# Mutating a nanobody against thiamine phosphate synthase

An aspartate in a target loop sits where two of this nanobody's binding loops, CDR2 and CDR3, meet. The target is thiamine phosphate synthase from an unclassified Vulcanisaeta, possibly just one domain of it.

Target sequence: MKLPKGIYGITDTSYTVKNHVDAARAFLEGGVRIVQYRRKEGSIRVMLEEARAIRRLCNEYGAVFIVDDRVDIAILSDADGVHVGLDDAPVDEIKRRFSGLVIGASASTVGEAVQGESWC

Starting nanobody: QVQLVESGGGSVQAGGSLRLSCAASGKLDDVNVMGWFRQAPGKEREGVAALYTLTGSTYYADSVKGRFTVSLDNAKNTVYLQMNSLKPEDTALYYCAAGAINFMGRGGAERVDYWGQGTQVTVSA

Co-folded model of the target and the binder:
Amino acid sequence: MKLPKGIYGITDTSYTVKNHVDAARAFLEGGVRIVQYRRKEGSIRVMLEEARAIRRLCNEYGAVFIVDDRVDIAILSDADGVHVGLDDAPVDEIKRRFSGLVIGASASTVGEAVQGESWC
Amino acid sequence: QVQLVESGGGSVQAGGSLRLSCAASGKLDDVNVMGWFRQAPGKEREGVAALYTLTGSTYYADSVKGRFTVSLDNAKNTVYLQMNSLKPEDTALYYCAAGAINFMGRGGAERVDYWGQGTQVTVSA
Repeated sequence: MKLPKGIYGITDTSYTVKNHVDAARAFLEGGVRIVQYRRKEGSIRVMLEEARAIRRLCNEYGAVFIVDDRVDIAILSDADGVHVGLDDAPVDEIKRRFSGLVIGASASTVGEAVQGESWC
Repeated sequence: QVQLVESGGGSVQAGGSLRLSCAASGKLDDVNVMGWFRQAPGKEREGVAALYTLTGSTYYADSVKGRFTVSLDNAKNTVYLQMNSLKPEDTALYYCAAGAINFMGRGGAERVDYWGQGTQVTVSA
């Protein structure tokens, strides 16, 4: 199954987000049902804590949970899928190893997103 | 195709325990999540518990947390739901569920790929 269609709430839409979990909560409260965790920098421990918290929020709201870029975080946080750049990830190899993981791939484009204080 | 066959339902008094089983067969390549839903008369089907087959992580509805345990026997492709401290509110038709993505939370039933036929659990006061 490919990534679901629809508007994603991306926790980092090219801006530094102070609190990714709060951004995800705001998207979900605003009715967004596809949430992508996107953090460009940080320790793996911090990313995993955030991703796992967002996984739990998505379970509360019945939302799909996607992780950007980091296959390791996606797997360890039980994400529904991972979104990767075609140039950055060996999609075929990832799918062989993790066949249940939904993989989206693009050359440069991500869906529109709303930061945590705005609604979707 | 995937087939899911539940067993273990029945009647029990409040405070009692039951263990449901769901044997899965067929092409399981894309099954990443297995678990249980329930539907009480006049209510919508709700997710009860889910288990991610890759990590073994488990997730529960708040109403059953601490009382129910979902587990998987990989050798038998069988998922279990151990239900302890049962309450009359737990009375429902229980369905085994399997799919590629998470189905916990409101509206999650729409993400289930395969359903069992259901097994009745009745908890008397």

Every structure here, and every gain or loss in binding, is a computational estimate rather than a measurement. Numbering is sequential along each chain, and mutations always refer to the nanobody.

That aspartate, target Asp80, initially touches the nanobody's Tyr52, Ile101 and Asn102. Nearby, target Asp78 hydrogen-bonds with Thr55, Ser57 and Tyr59 of CDR2. Each trial mutates the incumbent, the best design so far.

## Trial 1: Y52R, I101F, M104F

Together, these mutations greatly boost predicted affinity. Tyr52 hydrogen-bonds to target Arg55, Asp78 and Asp80, whereas Arg52 forms a salt bridge with Asp80, despite the like charge of Arg55 nearby. In CDR3, Phe101 trades isoleucine's contacts with target Met1 and Asp80 for the nonpolar Leu3, Pro4, Val64 and Val102. Position 104 only grazes the target either way. Charge pairing and hydrophobic packing may both contribute, and all three mutations carry forward.

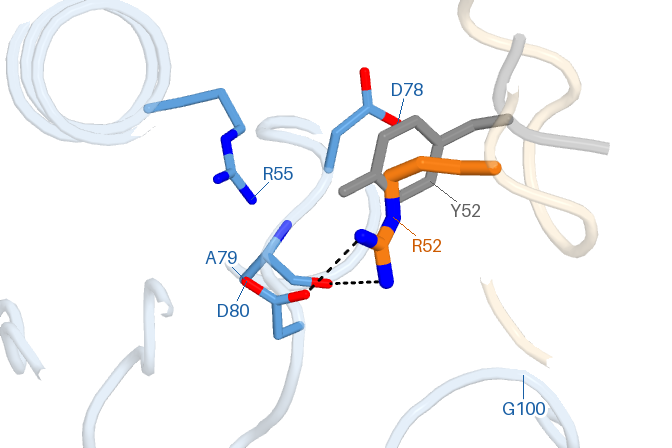
Y52R near target Arg55, Asp78 and Asp80, with the old side chain gray, the new orange and target residues blue. Only one of the repeated predictions is pictured each time, with dashes for its possible hydrogen bonds; a bond that most other predictions lack is treated as absent in the text.

## Trial 2: R52N, T55H, F104H

With these mutations, predicted binding comes out far weaker than the incumbent's. No reliable pose emerges. Asn52 cannot form arginine's salt bridge, and His55 may crowd target Asp78, but the effects cannot be separated.

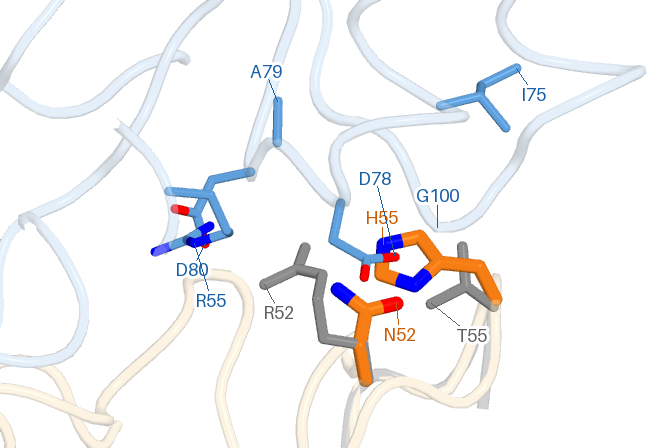
R52N and T55H laid onto the incumbent's pose, near target Asp78 and Asp80.

## Trial 3: R52K, Y59V, N102I

Introduced into the incumbent, this trio produces a large loss in modelled binding. The pose is again uncertain. Lys52 keeps the charge but offers fewer hydrogen-bond donors. Val59 cannot replace tyrosine's hydrogen bond to target Asp78, nor Ile102 asparagine's to the backbone of target Ala63.

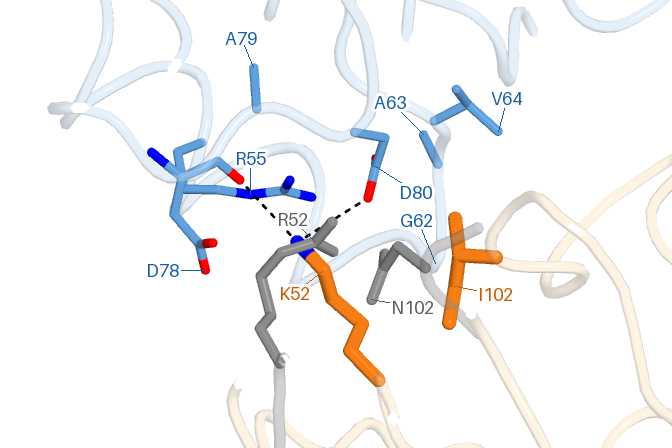
R52K and N102I near target Ala63, Asp78 and Asp80.

## Trial 4: G99S, F101L, F104Q

Introducing these CDR3 mutations is expected to lower binding. Position 99 makes no lasting contact before or after. Leu101 touches target Met1 and Asp80 but gives up Pro4 and Val102, while Gln104 gains a hydrogen bond to target Asn59. Poorer nonpolar packing may outweigh that bond.

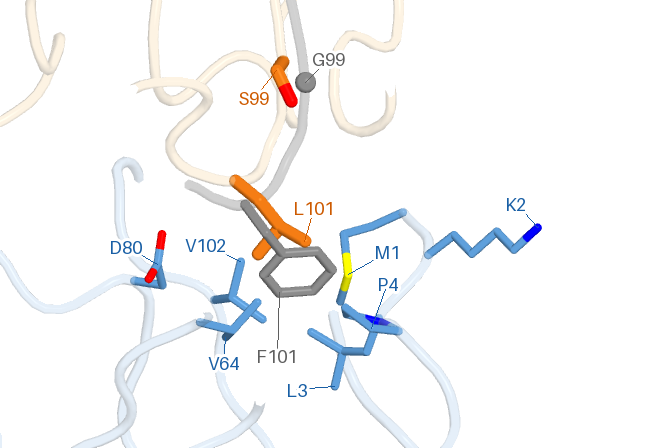
F101L and G99S, with target Leu3, Pro4, Val64 and Val102.

## Trial 5: L54E, Y59N, R111S

For this set, the computed verdict is strongly unfavorable. Glu54 adds a hydrogen bond to target Ser99, but the nanobody's new Asn59 bonds to target Asn59 instead of Asp78. Ser111 loses arginine's hold on target Gly62 and Val64. The two shortened side chains plausibly cost more than the new bonds return.

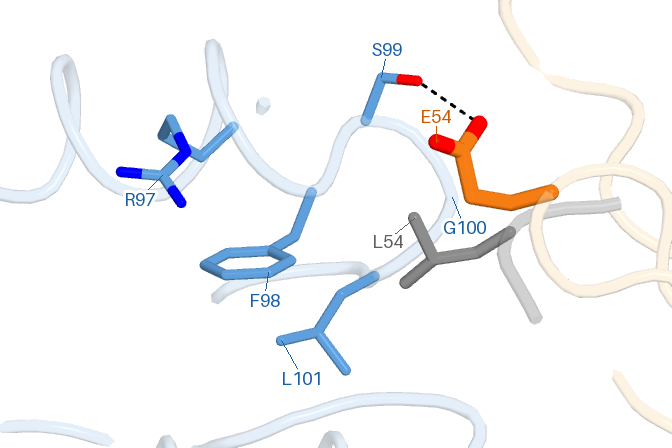
L54E near target Ser99 and Gly100.

## Trial 6: F104R

The F104R mutation severely compromises predicted affinity. Arg104 rests against target Asn59, which phenylalanine only brushes, but the pose shifts and Thr55 loses its hydrogen bond to target Asp78. Even a lightly engaged position can apparently influence how the whole nanobody sits.

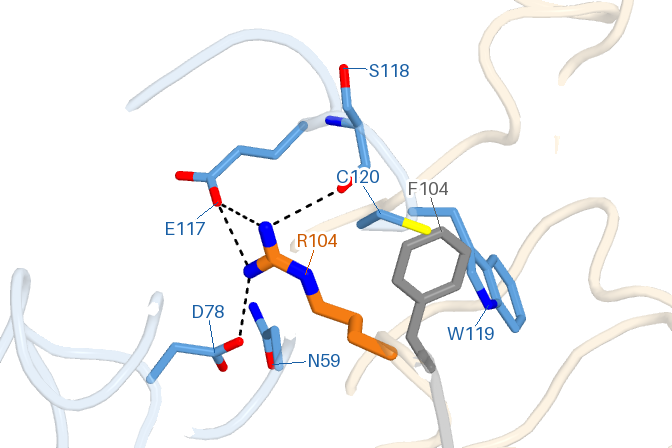
F104R with target Asn59 and Asp78.

## Trial 7: Y59E

With Y59E, modelled binding comes out much weaker. Glu59, in CDR2, hydrogen-bonds to target Asn59 but loses tyrosine's bond to target Asp78. Replacing a hydrogen-bond donor with a negative charge probably suits this acidic neighbor poorly.

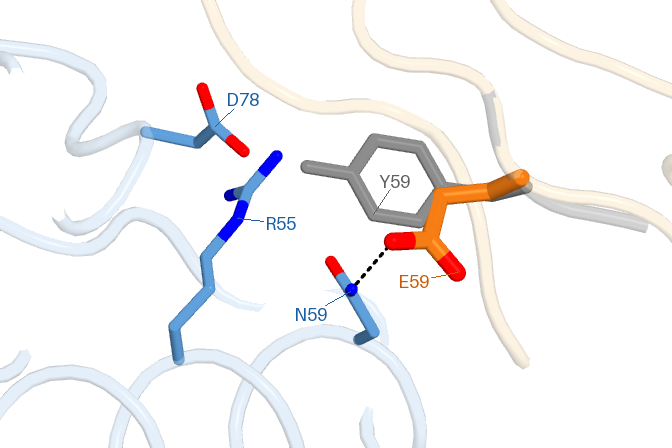
Y59E near target Arg55, Asn59 and Asp78.

## Trial 8: T55Y

In the incumbent, T55Y produces a loss in predicted binding. Thr55 nestles against target Asp78 and hydrogen-bonds to it, whereas Tyr55 lies against target Ile75. The ring seems too large for threonine's place.

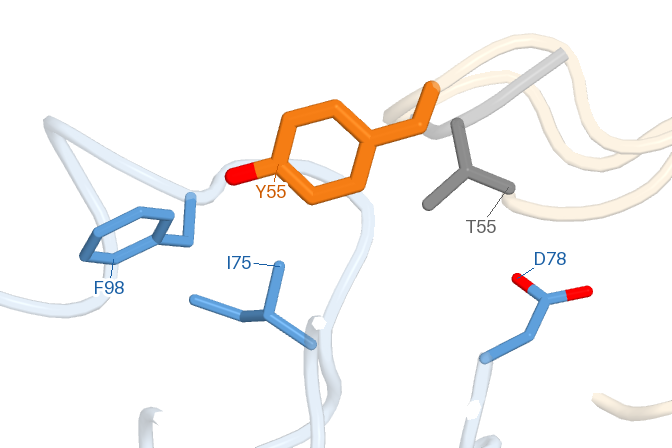
T55Y near target Ile75, Asp78 and Phe98.

## Trial 9: G99S, G107L, R111L

Introducing these mutations is predicted to raise binding. Unlike the glycine it replaces, Leu107 engages the target, leaning on Arg33 and pairing its backbone with that of Tyr61. Leu111 loses arginine's hydrogen bond to target Gly62 but covers Pro4 as well as Val64. The nanobody's Ser99 makes no steady contact.

Elsewhere, Glu110 gains a salt bridge to target Arg33, and Arg52 switches its own from target Asp80 to Asp78. The broader CDR3 footprint likely explains the gain, and all three mutations join the incumbent.

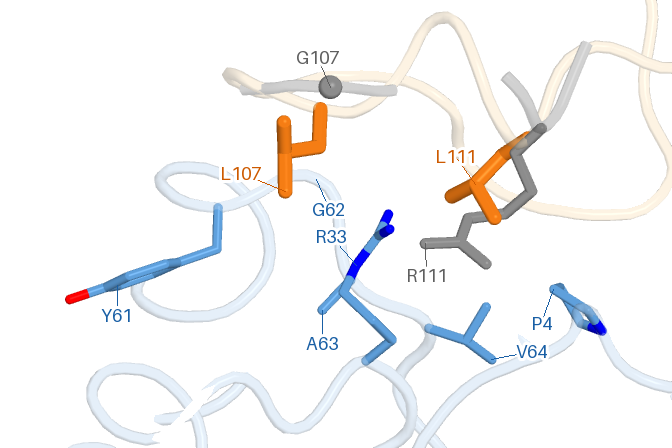
R111L and G107L with target Pro4, Arg33, Tyr61 and Val64.

## Trial 10: R52Y, F101L, L107G

Here the computed verdict is heavily unfavorable. No dependable pose is found. The set removes the charge facing target Asp78, the ring on target Pro4 and Val64, and the side chain against target Arg33. Any of these could matter.

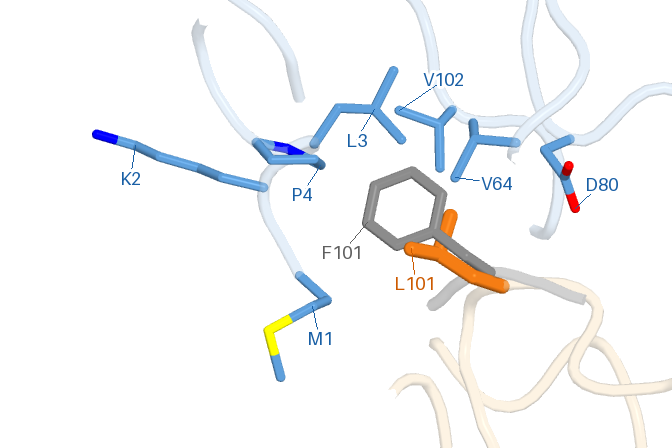
F101L with target Leu3, Pro4, Val64 and Val102.

## Trial 11: L107N

The L107N mutation compromises predicted affinity. Asn107 only skims target Tyr61 and Gly62, losing leucine's packing and backbone bond. Its neighbors let go too: Arg106 releases target Glu60 and Tyr61, and Glu110 releases target Arg33. Leucine appears to hold this stretch of CDR3 in place.

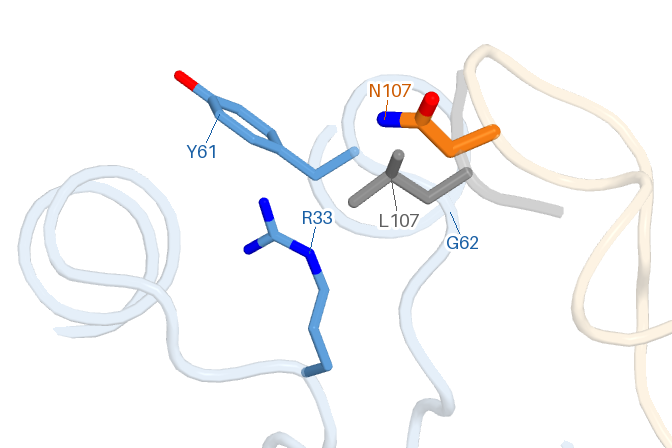
L107N near target Arg33, Tyr61 and Gly62.

## Trial 12: T55D

With T55D, predicted binding comes out far weaker. The variant has no trustworthy pose. Aspartate would put a negative charge where threonine hydrogen-bonds to target Asp78, so repulsion is a reasonable explanation.

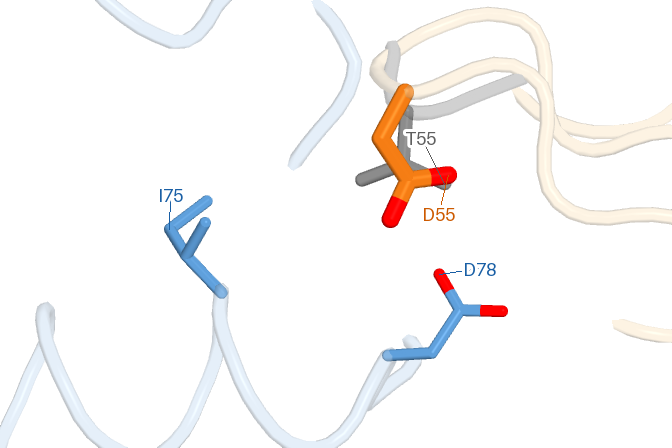
T55D laid onto the incumbent's pose, near target Ile75 and Asp78.

## Trial 13: L54S

Placed in CDR2, L54S produces a gain in modelled binding. Leu54 lies against target Phe98 and Gly100, while Ser54 hardly reaches Gly100, so the local contacts do not explain the result. The loop may resettle: Arg52 regains its salt bridge to target Asp80, although it loses two hydrogen bonds to the target backbone and Thr55 loses its bond to target Asp78. Ser54 carries forward.

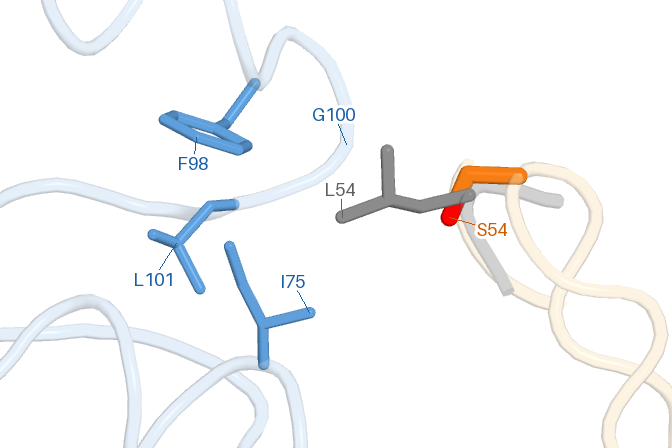
L54S near target Phe98 and Gly100.

## Trial 14: A100R, N102S, L107N

Introducing this CDR3 trio is expected to lower binding. Arg100 reaches target Met1 and Lys2, which alanine scarcely engages. Ser102 keeps the backbone bond to target Asp80 and exchanges contact with target Arg55 for a hydrogen bond to Asn59. Asn107 again loosens the grip on target Arg33 and Tyr61, and given trial 11 it is the likeliest cause.

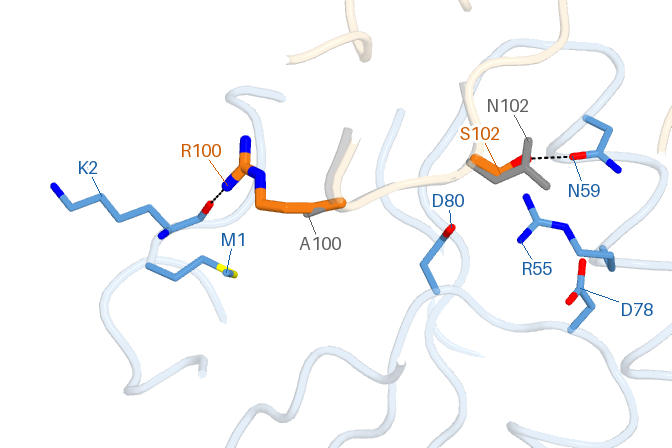
N102S and A100R with target Met1, Lys2, Asn59 and Asp80.

## Trial 15: F101L

For F101L alone, the computed verdict is strongly unfavorable. Leu101 keeps target Leu3, Val64 and Asp80 but swaps Pro4 for Met1, while Phe104 and Leu111 each lose a contact. Hydrophobicity alone seems insufficient here, and the ring's breadth probably matters.

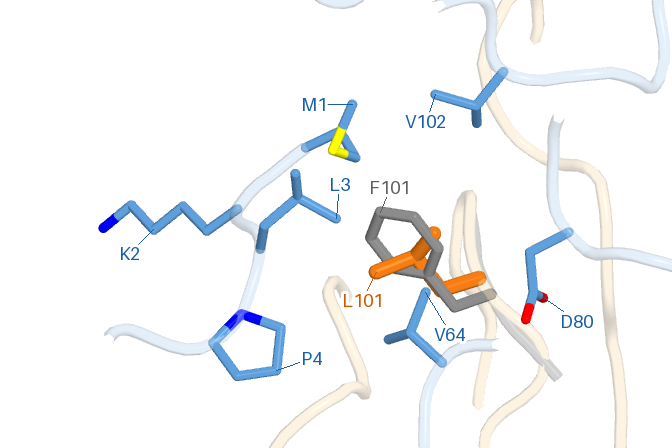
F101L with target Met1, Leu3, Pro4 and Val64.

## Trial 16: S57T, F104I, L107F

These mutations sharply compromise predicted affinity. Thr57 sits closer to target Asp78 than serine does, but Ile104 loses phenylalanine's packing on target Asn59. Phe107 still touches target Arg33 and Tyr61, yet both the backbone bond and Glu110's salt bridge to Arg33 disappear. Extra bulk may misalign the loop, though no mutation is isolated.

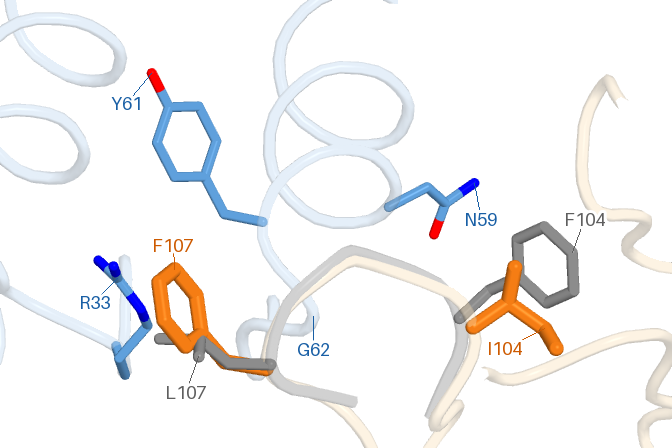
L107F and F104I with target Arg33, Asn59 and Tyr61.

## What the target wants

The best design comes from trial 13 and carries Y52R, L54S, G99S, I101F, M104F, G107L and R111L. Its interface is modelled with confidence, and its predicted binding far exceeds the starting nanobody's.

Final nanobody: QVQLVESGGGSVQAGGSLRLSCAASGKLDDVNVMGWFRQAPGKEREGVAALRTSTGSTYYADSVKGRFTVSLDNAKNTVYLQMNSLKPEDTALYYCAASAFNFFGRLGAELVDYWGQGTQVTVSA

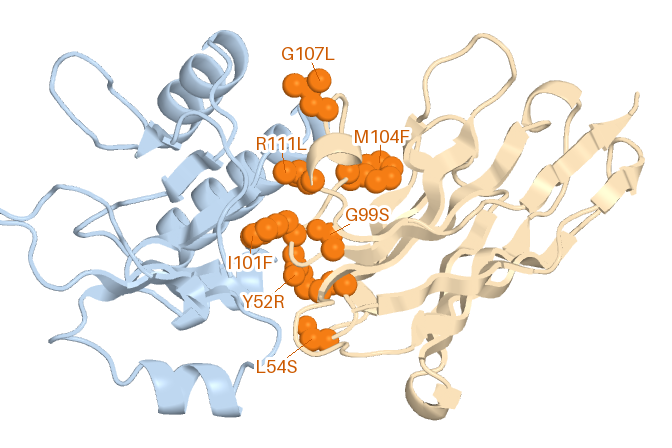
The final complex, with the target pale blue, the nanobody pale orange and mutated side chains as orange spheres.

In CDR2, the predictions favor Arg52 facing target Asp78 and Asp80, although that position is never varied alone, and Tyr59 donating a hydrogen bond to Asp78. Small, neutral side chains suit positions 54 and 55.

In CDR3, they favor aromatic Phe101 and aliphatic Leu111 over the nonpolar patch around target Pro4 and Val64, with Asn102 bonding through its backbone to target Asp80. Phe104 rests on target Asn59. Leu107 appears to support both the backbone pairing along target Asn59 to Tyr61 and Glu110's salt bridge to target Arg33.

The predictions argue against acids at nanobody positions 55 and 59, tyrosine at 55, leucine at 101, arginine at 104 and asparagine at 107. They also suggest that a new hydrogen bond is a poor trade when it disturbs the packing or charge pairing around it.